Mutating a helical minibinder against the growth inhibitor PemK

The surface of PemK covered by this binder ran from a helix near the C-terminus, across the neighboring strands, to an acidic loop. It offered nonpolar side chains in the middle and charged ones around the edge. The 76-residue minibinder laid its second helix across this surface, while its first helix and N-terminus reached toward the loop. All structures and binding outcomes here were computed, with no affinity measurements behind them.

PemK target: MALPTPAPGLVISYAYLWRDQAGAGAEEGRKDRPCAIVLTTRDDEGDTVVYVAPITHSRPEGDHTAVALPPGVKRRLGLDAAASWIITRELNRFVWPGYDLRPVSRDKPDVFAWGFLPVELLEAVKRAVAAHQRAKRLRAVDRG

Starting binder: MPMSPRMQAYVREIRRDLRRAKRLYRAAVRQGPEGRERARQLRDRILERQLQLALIFRHHAERQEREEREERGEGQ

The two are predicted to dock like this:
């Protein structure tokens, strides 16, 4: 199947690179994970640029801005049942589709996305990311 | 390095949409309870456009800083 059209709220399978790991010199993410597209822009070539926030099972210590994924949302998207959070203090930026987009499973090599977040959840994520940007605490790792 | 003409046109498009959204937001707020949901939707659109602009200019500034460092290193 062809690649999905990138849009805010789409949850993709992506080899996310954490800011701390990039700061230590890593050029690749350690594993694939669900990531939510927060925002799209365009670059000088007219190509779509995507900013993604990572979804993690690790309860974020000291980060009260992380957005919990309700179990019902996870079930509707087809994600696992473990508690999850969208981390909003950092993003990866890349020109779509990029080199780090991954299939959602080995059994579905042509499927790269689980689906869309509910509008209200996306709104909460955007508010948190915007607040970090206004406070000059948002980090963005440029993947190319 | 200045923004390309294509990027400048894109920024103008976002700014125009932002101005329109702000006008519609003020109108929705004046309607009181009947405009409450539309005001919320417009506030979200305003936020999104503001964030787009912030990230565009942030990325542009980061590119310029990197290019300036490379020029200073090459000039030594």
């Amino acid at each position: 199947m062809a690649l999905p059209t990138p849009a805010p709220g789409l949850v993709i399978s992506y080899a996310y690179l954490w800011r701390d790991q990039a700061g230590a010199g890593a050029e690749e993410g350690r594993k694939d994970r669900p990531c939510a597209i927060v925002l799209t822009t365009r670059d000088d070539e007219g190509d779509t640029v995507v900013y993604v926030a990572p979804i993690t099972h690790s309860r974020p210590e000291g980060d009260h801005t992380a957005v919990a994924l309700p179990p019902g949302v996870k079930r509707r998207l087809g994600l696992d049942a473990a508690a999850s959070w969208i981390i909003t203090r950092e993003l990866n930026r890349f020109v779509w589709p990029g080199y780090d987009l991954r299939p959602v499973s080995r059994d579905k090599p042509d499927v790269f996305a689980w689906g869309f977040l509910p509008v209200e959840l996306l709104e909460a994520v955007k508010r948190a990311v915007a607040a970090h940007q206004r406070a000059k605490r948002l980090r963005a790792v440029d993947r190319g | 390095m200045p923004m390309s003409p294509r990027m400048q046109a894109y920024v103008r498009e976002i700014r125009r949409d932002l101005r329109r959204a702000k006008r519609l937001y003020r109108a929705a707020v004046r309607q009181g309870p009947e405009g409450r949901e539309r005001a919320r939707q417009l506030r979200d659109r305003i936020l999104e456009r503001q964030l787009q602009l912030a990230l565009i200019f942030r990325h542009h500034a980061e590119r310029q800083e990197r290019e300036e460092r490379e020029e200073r290193g090459e000039g030594q």

Each variant was built on the working design, the best one up to that point, and compared with it. Mutations always refer to the binder.

The first variant combined R6Y, L47M and L51W. The binder's Arg6 had hydrogen-bonded to the backbone of PemK Asp44 and rested against Glu45. Its Leu47 had lain on the target's Lys126, Arg127 and Ala130, and its Leu51 on Leu39, Ala130 and Gln133. The predicted effect on binding was strongly detrimental. No reliable pose emerged. Tryptophan may have been too large for its site, but the three mutations could not be separated.

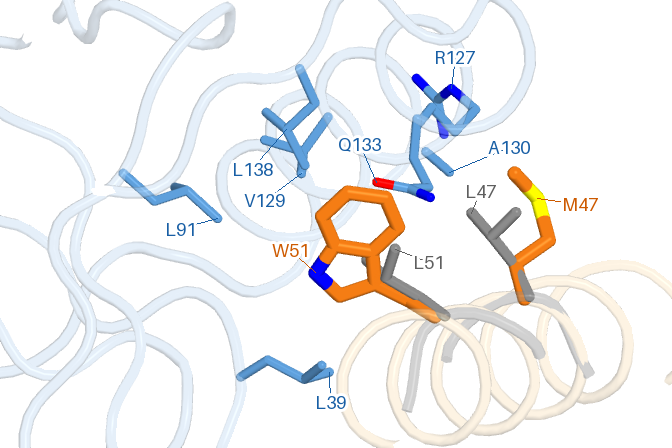
L51W and L47M laid onto the earlier pose near PemK Leu39, Arg127, Ala130 and Gln133, with old side chains gray, new ones orange and target residues blue. These views use one predicted model apiece and draw its polar contacts as dashes; some don't hold up in repeat predictions, and the text doesn't count them.

L51F changed only the leucine between the target's Leu39, Ala130 and Gln133. This variant was one to drop, predicted to bind far worse, and it could not be placed with confidence. Phenylalanine kept the position hydrophobic, so the likely problem was fitting a broad, rigid ring where a branched side chain had been.

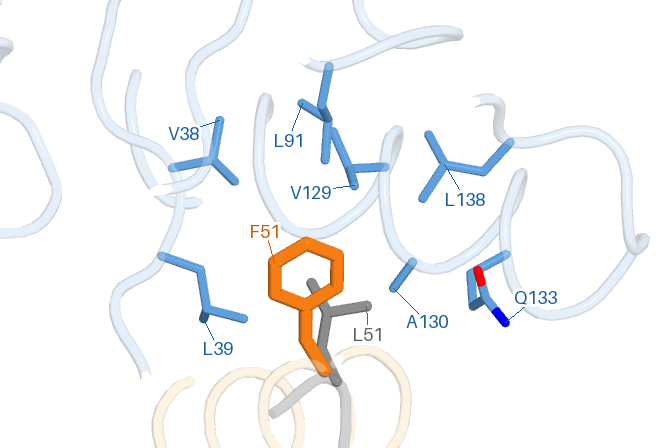
L51F laid onto the earlier pose among PemK Leu39, Leu91, Ala130 and Gln133.

Next came L47N and A54G, at binder residues that both faced the target helix, Leu47 around Ala130 and Ala54 against Gln133. Had this pair gone ahead, the working design would have remained the better predicted binder by far. The model found no dependable arrangement. Both mutations gave up nonpolar surface, and glycine could also have weakened the binder's helix.

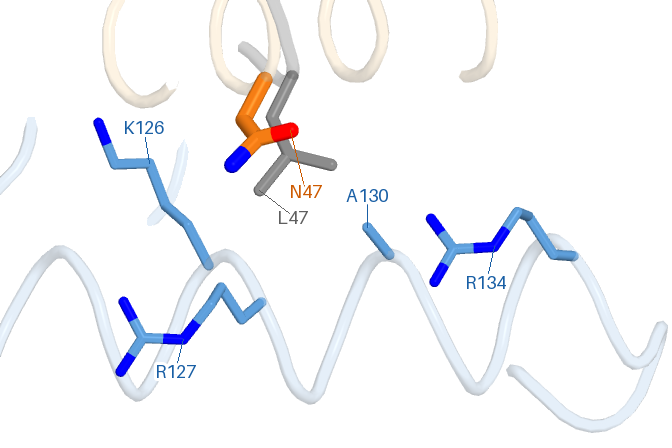
L47N laid onto the earlier pose beside PemK Lys126, Arg127 and Ala130.

E13R, L51G and R63K were tried together. The binder's Glu13 and Arg63 had formed salt bridges with PemK Arg42 and Asp44, respectively, and Leu51 had sat by the target's Leu39. Engineered into the working design, the mutations loosened predicted binding. The binder moved, with Arg13 now by the target's Glu27 backbone, Tyr99 and like-charged Arg143. Its Lys63 bonded to the backbone of PemK Glu45 and paired with Asp47, while Gly51 made no lasting contact. Losing the leucine and setting a positive charge opposite PemK Arg42 could each have disfavored the original pose.

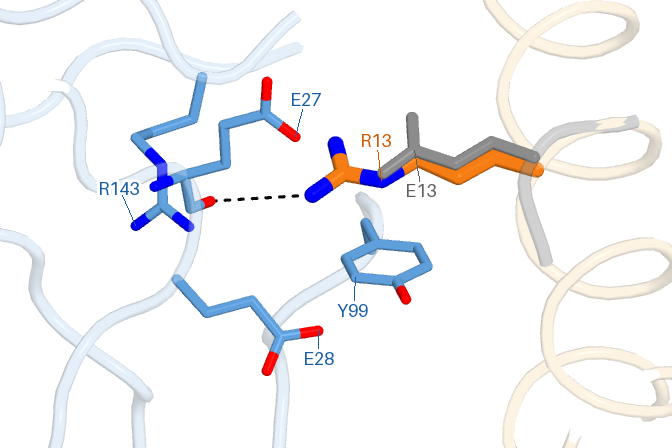
E13R near PemK Glu27, Tyr99 and Arg143, with the old binder laid onto the new pose.

E65A replaced a glutamate in the second helix that had no persistent contact with PemK. Its predicted effect on binding was favorable, and it entered the working design. The alanine did not engage the target either, so contacts did not explain the gain. Alanine suits helices and may have steadied this highly charged stretch.

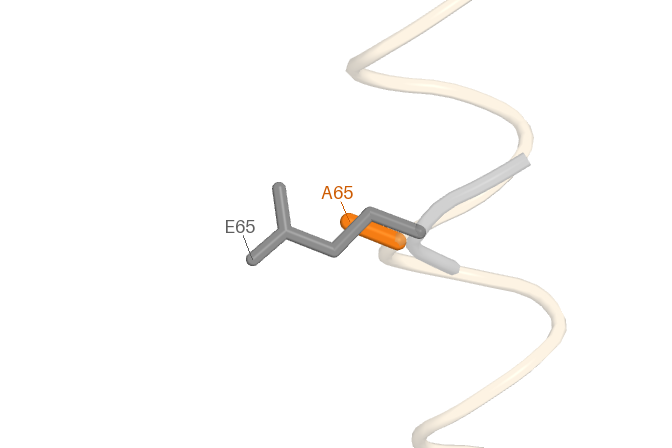
E65A, with no target residue close enough to draw.

R15E and L53I altered one residue in each helix, neither in steady contact with the target. The variant brought no predicted gain or loss and was not kept. Both new side chains stayed off the interface. Elsewhere, the binder's Met7 picked up contact with PemK Asp44 and its Tyr10 bonded to the backbone of PemK Arg42, without evident benefit.

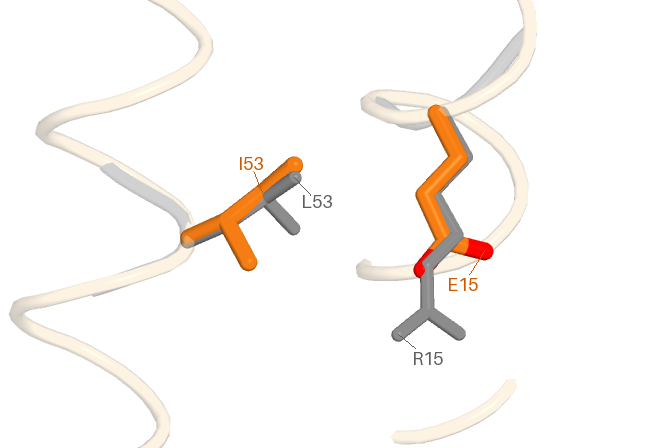
R15E and L53I, with no target residue within drawing range.

L47A and I56L changed the leucine on PemK Lys126, Arg127 and Ala130 and the isoleucine against PemK Thr41. With these in place, the design was expected to fall far short of its parent as a binder. The pose shifted, leaving Ala47 grazing the target's Tyr99 and Leu56 without a regular partner. Alanine was probably too short to cover the target helix, although the change at 56 may have contributed.

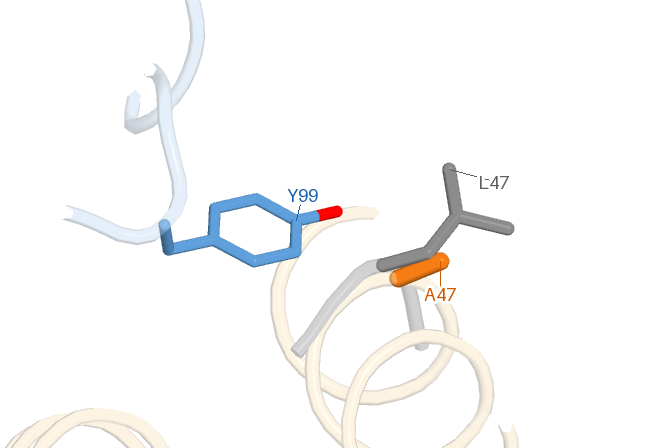
L47A near PemK Tyr99, with the old binder laid onto the new pose.

L47M returned alongside E48D. Next to Leu47 and its site on the target helix, the binder's Glu48 had touched PemK Leu39 and formed a salt bridge with Lys126. Built into the working design, the pair greatly weakened modelled binding, and the complex became uncertain. Both mutations were conservative, but aspartate has less reach than glutamate and methionine lacks leucine's branched shape, so either might have spoiled the fit.

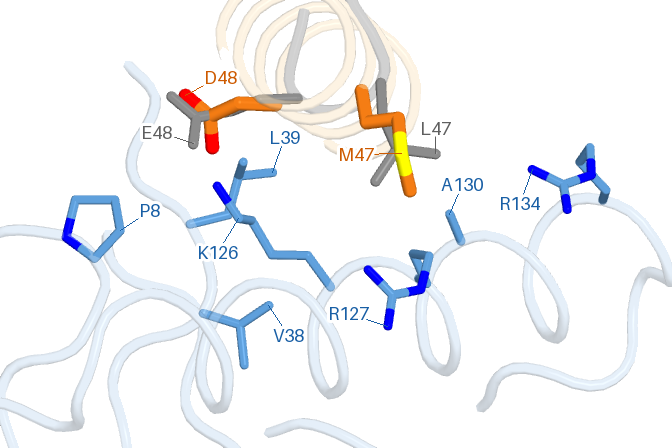
L47M and E48D laid onto the earlier pose near PemK Leu39, Lys126, Arg127 and Ala130.

M7L and R19A both lay in the first helix, where Met7 had rested on PemK Asp43 and Arg19 had no stable target contact. The computed effect on binding was favorable, and both were carried forward. Leu7 lay against the target's Asp43 and Asp44, while Ala19 stayed clear. The binder's Ser4 gained packing and backbone hydrogen bonds with PemK Asp44, although its Glu13 lost the salt bridge to PemK Arg42. Better seating of the N-terminus was a plausible explanation, but neither mutation was tested alone.

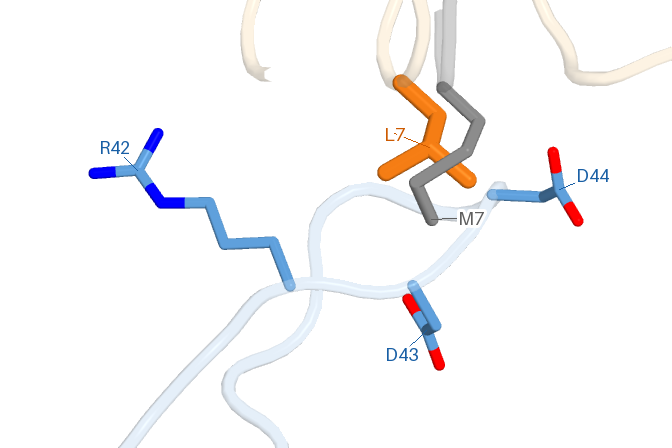
M7L beside PemK Arg42, Asp43 and Asp44.

R58S replaced a binder arginine that had hydrogen-bonded to PemK Gln133 and the backbone of Leu138. The variant was predicted to bind much more weakly and was dropped. In an altered pose, Ser58 only brushed the target's Leu39 and Lys126. Serine presumably could not span the distance to the old partners, which suggested that those bonds helped fix the binder's orientation.

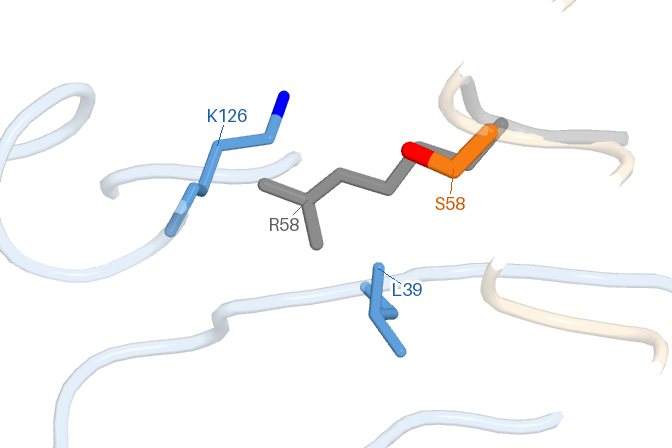
R58S near PemK Leu39 and Lys126, with the old binder laid onto the new pose.

R6G and D44S affected opposite ends of the interface. The binder's Arg6 by then lay along PemK Glu45 and Gly46, bonding to the Glu45 backbone. The binder's own Asp44 paired with PemK Lys126 while sitting against the like-charged Glu123. Had these been adopted, predicted binding would have fallen far below that of the working design. No convincing pose remained. Any relief of repulsion was apparently outweighed by the lost salt bridge, the lost hold on the loop, or both.

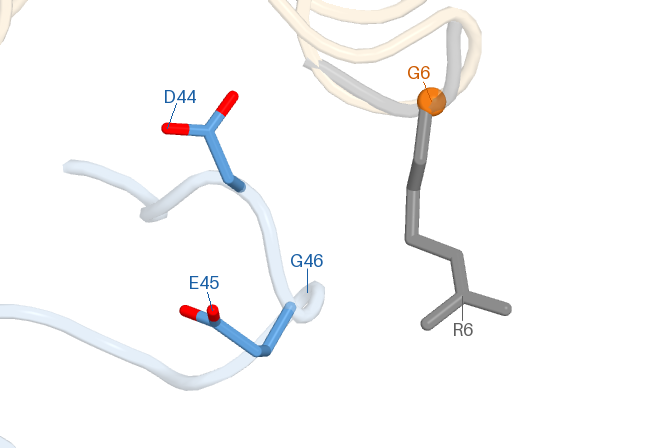
R6G laid onto the earlier pose beside PemK Asp44, Glu45 and Gly46.

M3Y, Y10W and E62Y each introduced a new aromatic side chain. The binder's Met3 had skimmed PemK Asp44, its Tyr10 had covered Thr41 and Arg42, and its Glu62 had formed a salt bridge with Arg93. Together the mutations sharply loosened predicted binding, leaving the binder's position unresolved. Added bulk or the missing charge pair could have been responsible.

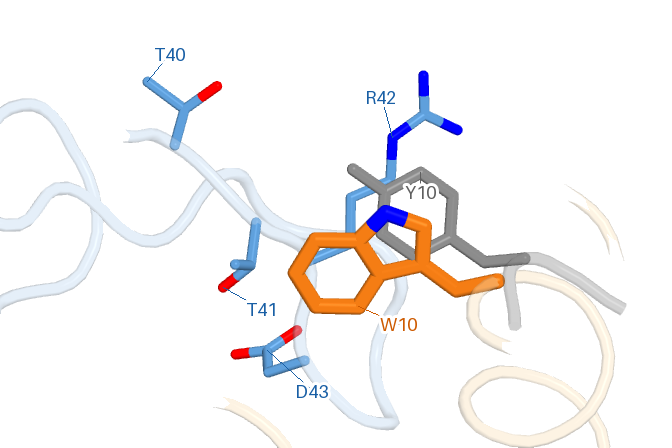
Y10W laid onto the earlier pose beside PemK Thr41 and Arg42.

E62Y was then combined with L47Y and R58Q. The original residues had respectively paired with PemK Arg93, covered the helix around Ala130, and bonded to Gln133 and the Leu138 backbone. The effect on computed binding was severely detrimental, with no trustworthy complex. Tyrosine may have crowded the target helix, and glutamine has less reach than arginine, but no single cause could be assigned.

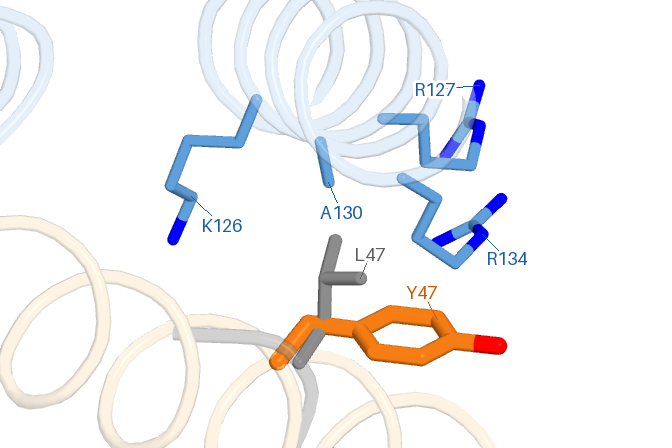
L47Y laid onto the earlier pose by PemK Lys126, Arg127 and Ala130.

M1S, A9Q and Y25L changed the binder's first residue and two positions in its first helix, none in sustained contact with PemK. This variant was a keeper, predicted to bind better, and it became the working design. The new residues also stayed off the target, so the contacts offered no explanation. An effect on the binder's own fold was possible.

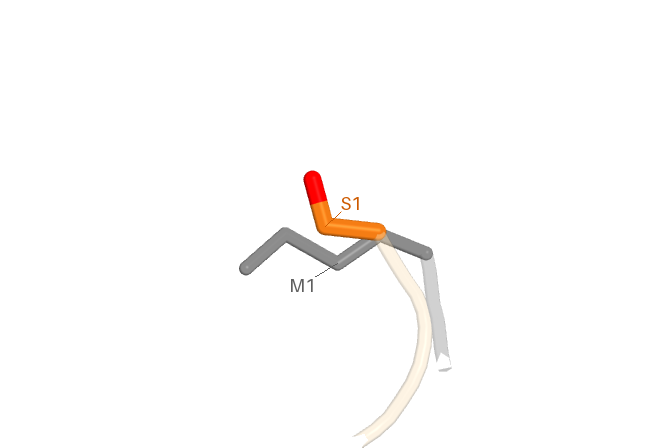
M1S, with no target residue near enough to show.

L55A shortened the binder leucine lying on PemK Leu39 and Tyr51. Had it gone ahead, the working design would have been much the stronger predicted binder. The variant had no well-defined pose. Alanine favors helices, so the likelier cause was a gap left over this hydrophobic part of the target's strands.

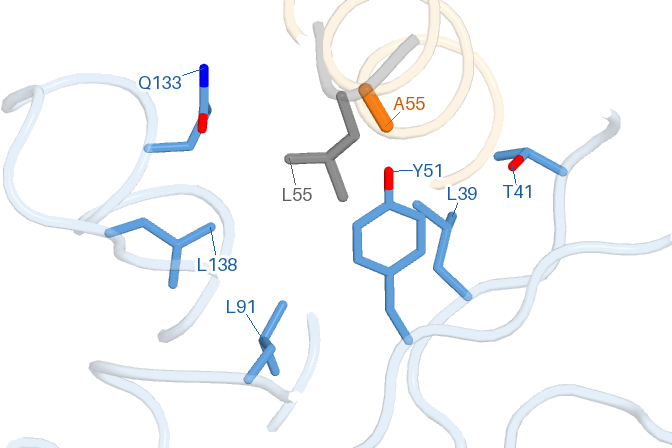
L55A near PemK Leu39, Thr41, Tyr51 and Leu91.

L51N put an amide of roughly leucine's size in the spot between PemK Leu39, Ala130 and Gln133. Introduced into the working design, it greatly reduced predicted binding, and the binder could not be reliably docked. Burying a polar group there was probably costly. Taken with the phenylalanine result, this suggested that the site needed both nonpolar character and a particular shape.

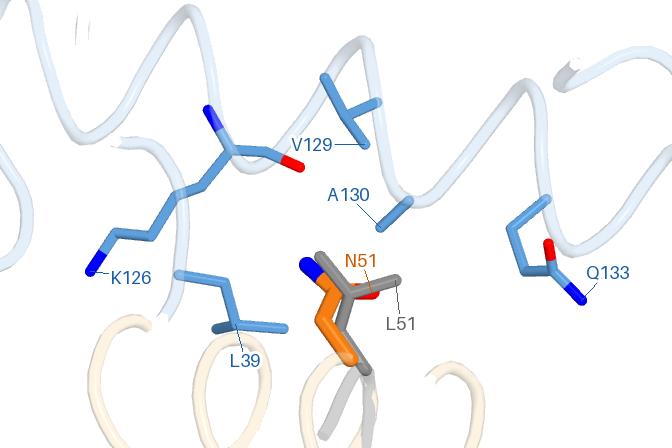
L51N laid onto the earlier pose among PemK Leu39, Ala130 and Gln133.

Y10Q, R58Q and R63K replaced the tyrosine on PemK Thr41 and Arg42, the arginine bonded to Gln133 and Leu138, and the arginine paired with PemK Asp44. The predicted effect on binding was heavily detrimental. The binder settled differently, with Gln58 against the target's Leu39 and neither Gln10 nor Lys63 holding a contact. This fitted an anchoring role for Arg58, though the other mutations may have shared the blame.

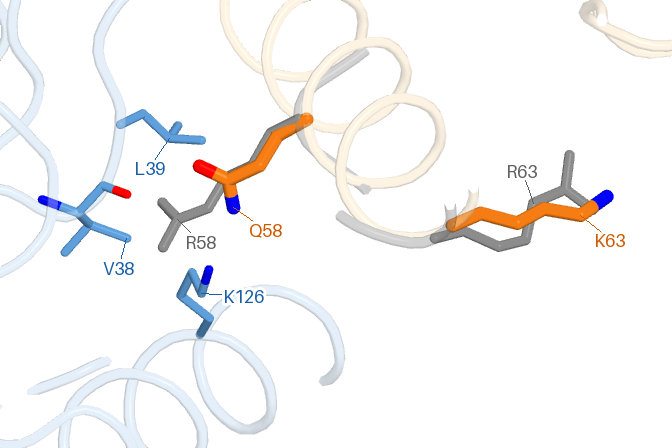
R58Q and R63K with PemK Val38, Leu39 and Lys126, the old binder laid onto the new pose.

The best design overall carried M1S, M7L, A9Q, R19A, Y25L and E65A. It was predicted to bind far better than the starting binder, with a confidently modelled interface. Of the six mutated residues, only Leu7 touched PemK.

Final binder: SPMSPRLQQYVREIRRDLARAKRLLRAAVRQGPEGRERARQLRDRILERQLQLALIFRHHAERQAREEREERGEGQ

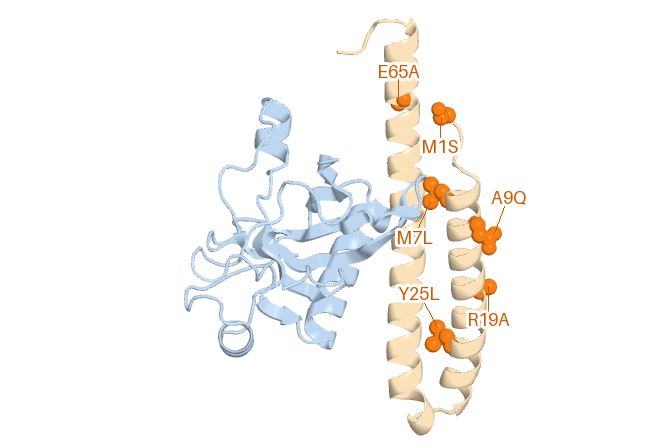
The final complex, with PemK pale blue, the binder pale orange and side chains that differ from the start as orange spheres.

Against this surface, the predictions favored a row of leucines on the binder's second helix, with Leu47 on the target helix, Leu51 between PemK Leu39 and Ala130, and Leu55 over PemK Leu39 and Tyr51. They also favored a long hydrogen-bond donor, Arg58, reaching PemK Gln133 and the Leu138 backbone. Single mutations supported positions 51, 55 and 58, whereas 47 was only ever changed with others.

Around that core, the favored design kept the binder's Asp44 and Glu48 opposite PemK Lys126, its Arg40 opposite Glu123, and its Arg63 opposite the target's Asp44. Its Tyr10, Gln52 and Ile56 covered PemK Thr41, its His59 met Arg93, and its Ser4, Arg6 and Leu7 held the acidic loop. These roles rested on modelled contacts or combined mutations and were less certain. The predictions argued against aromatic, polar or very small replacements for the core leucines and against shortening Arg58. They favored leaving that face intact and looking for gains at the rim and away from the interface.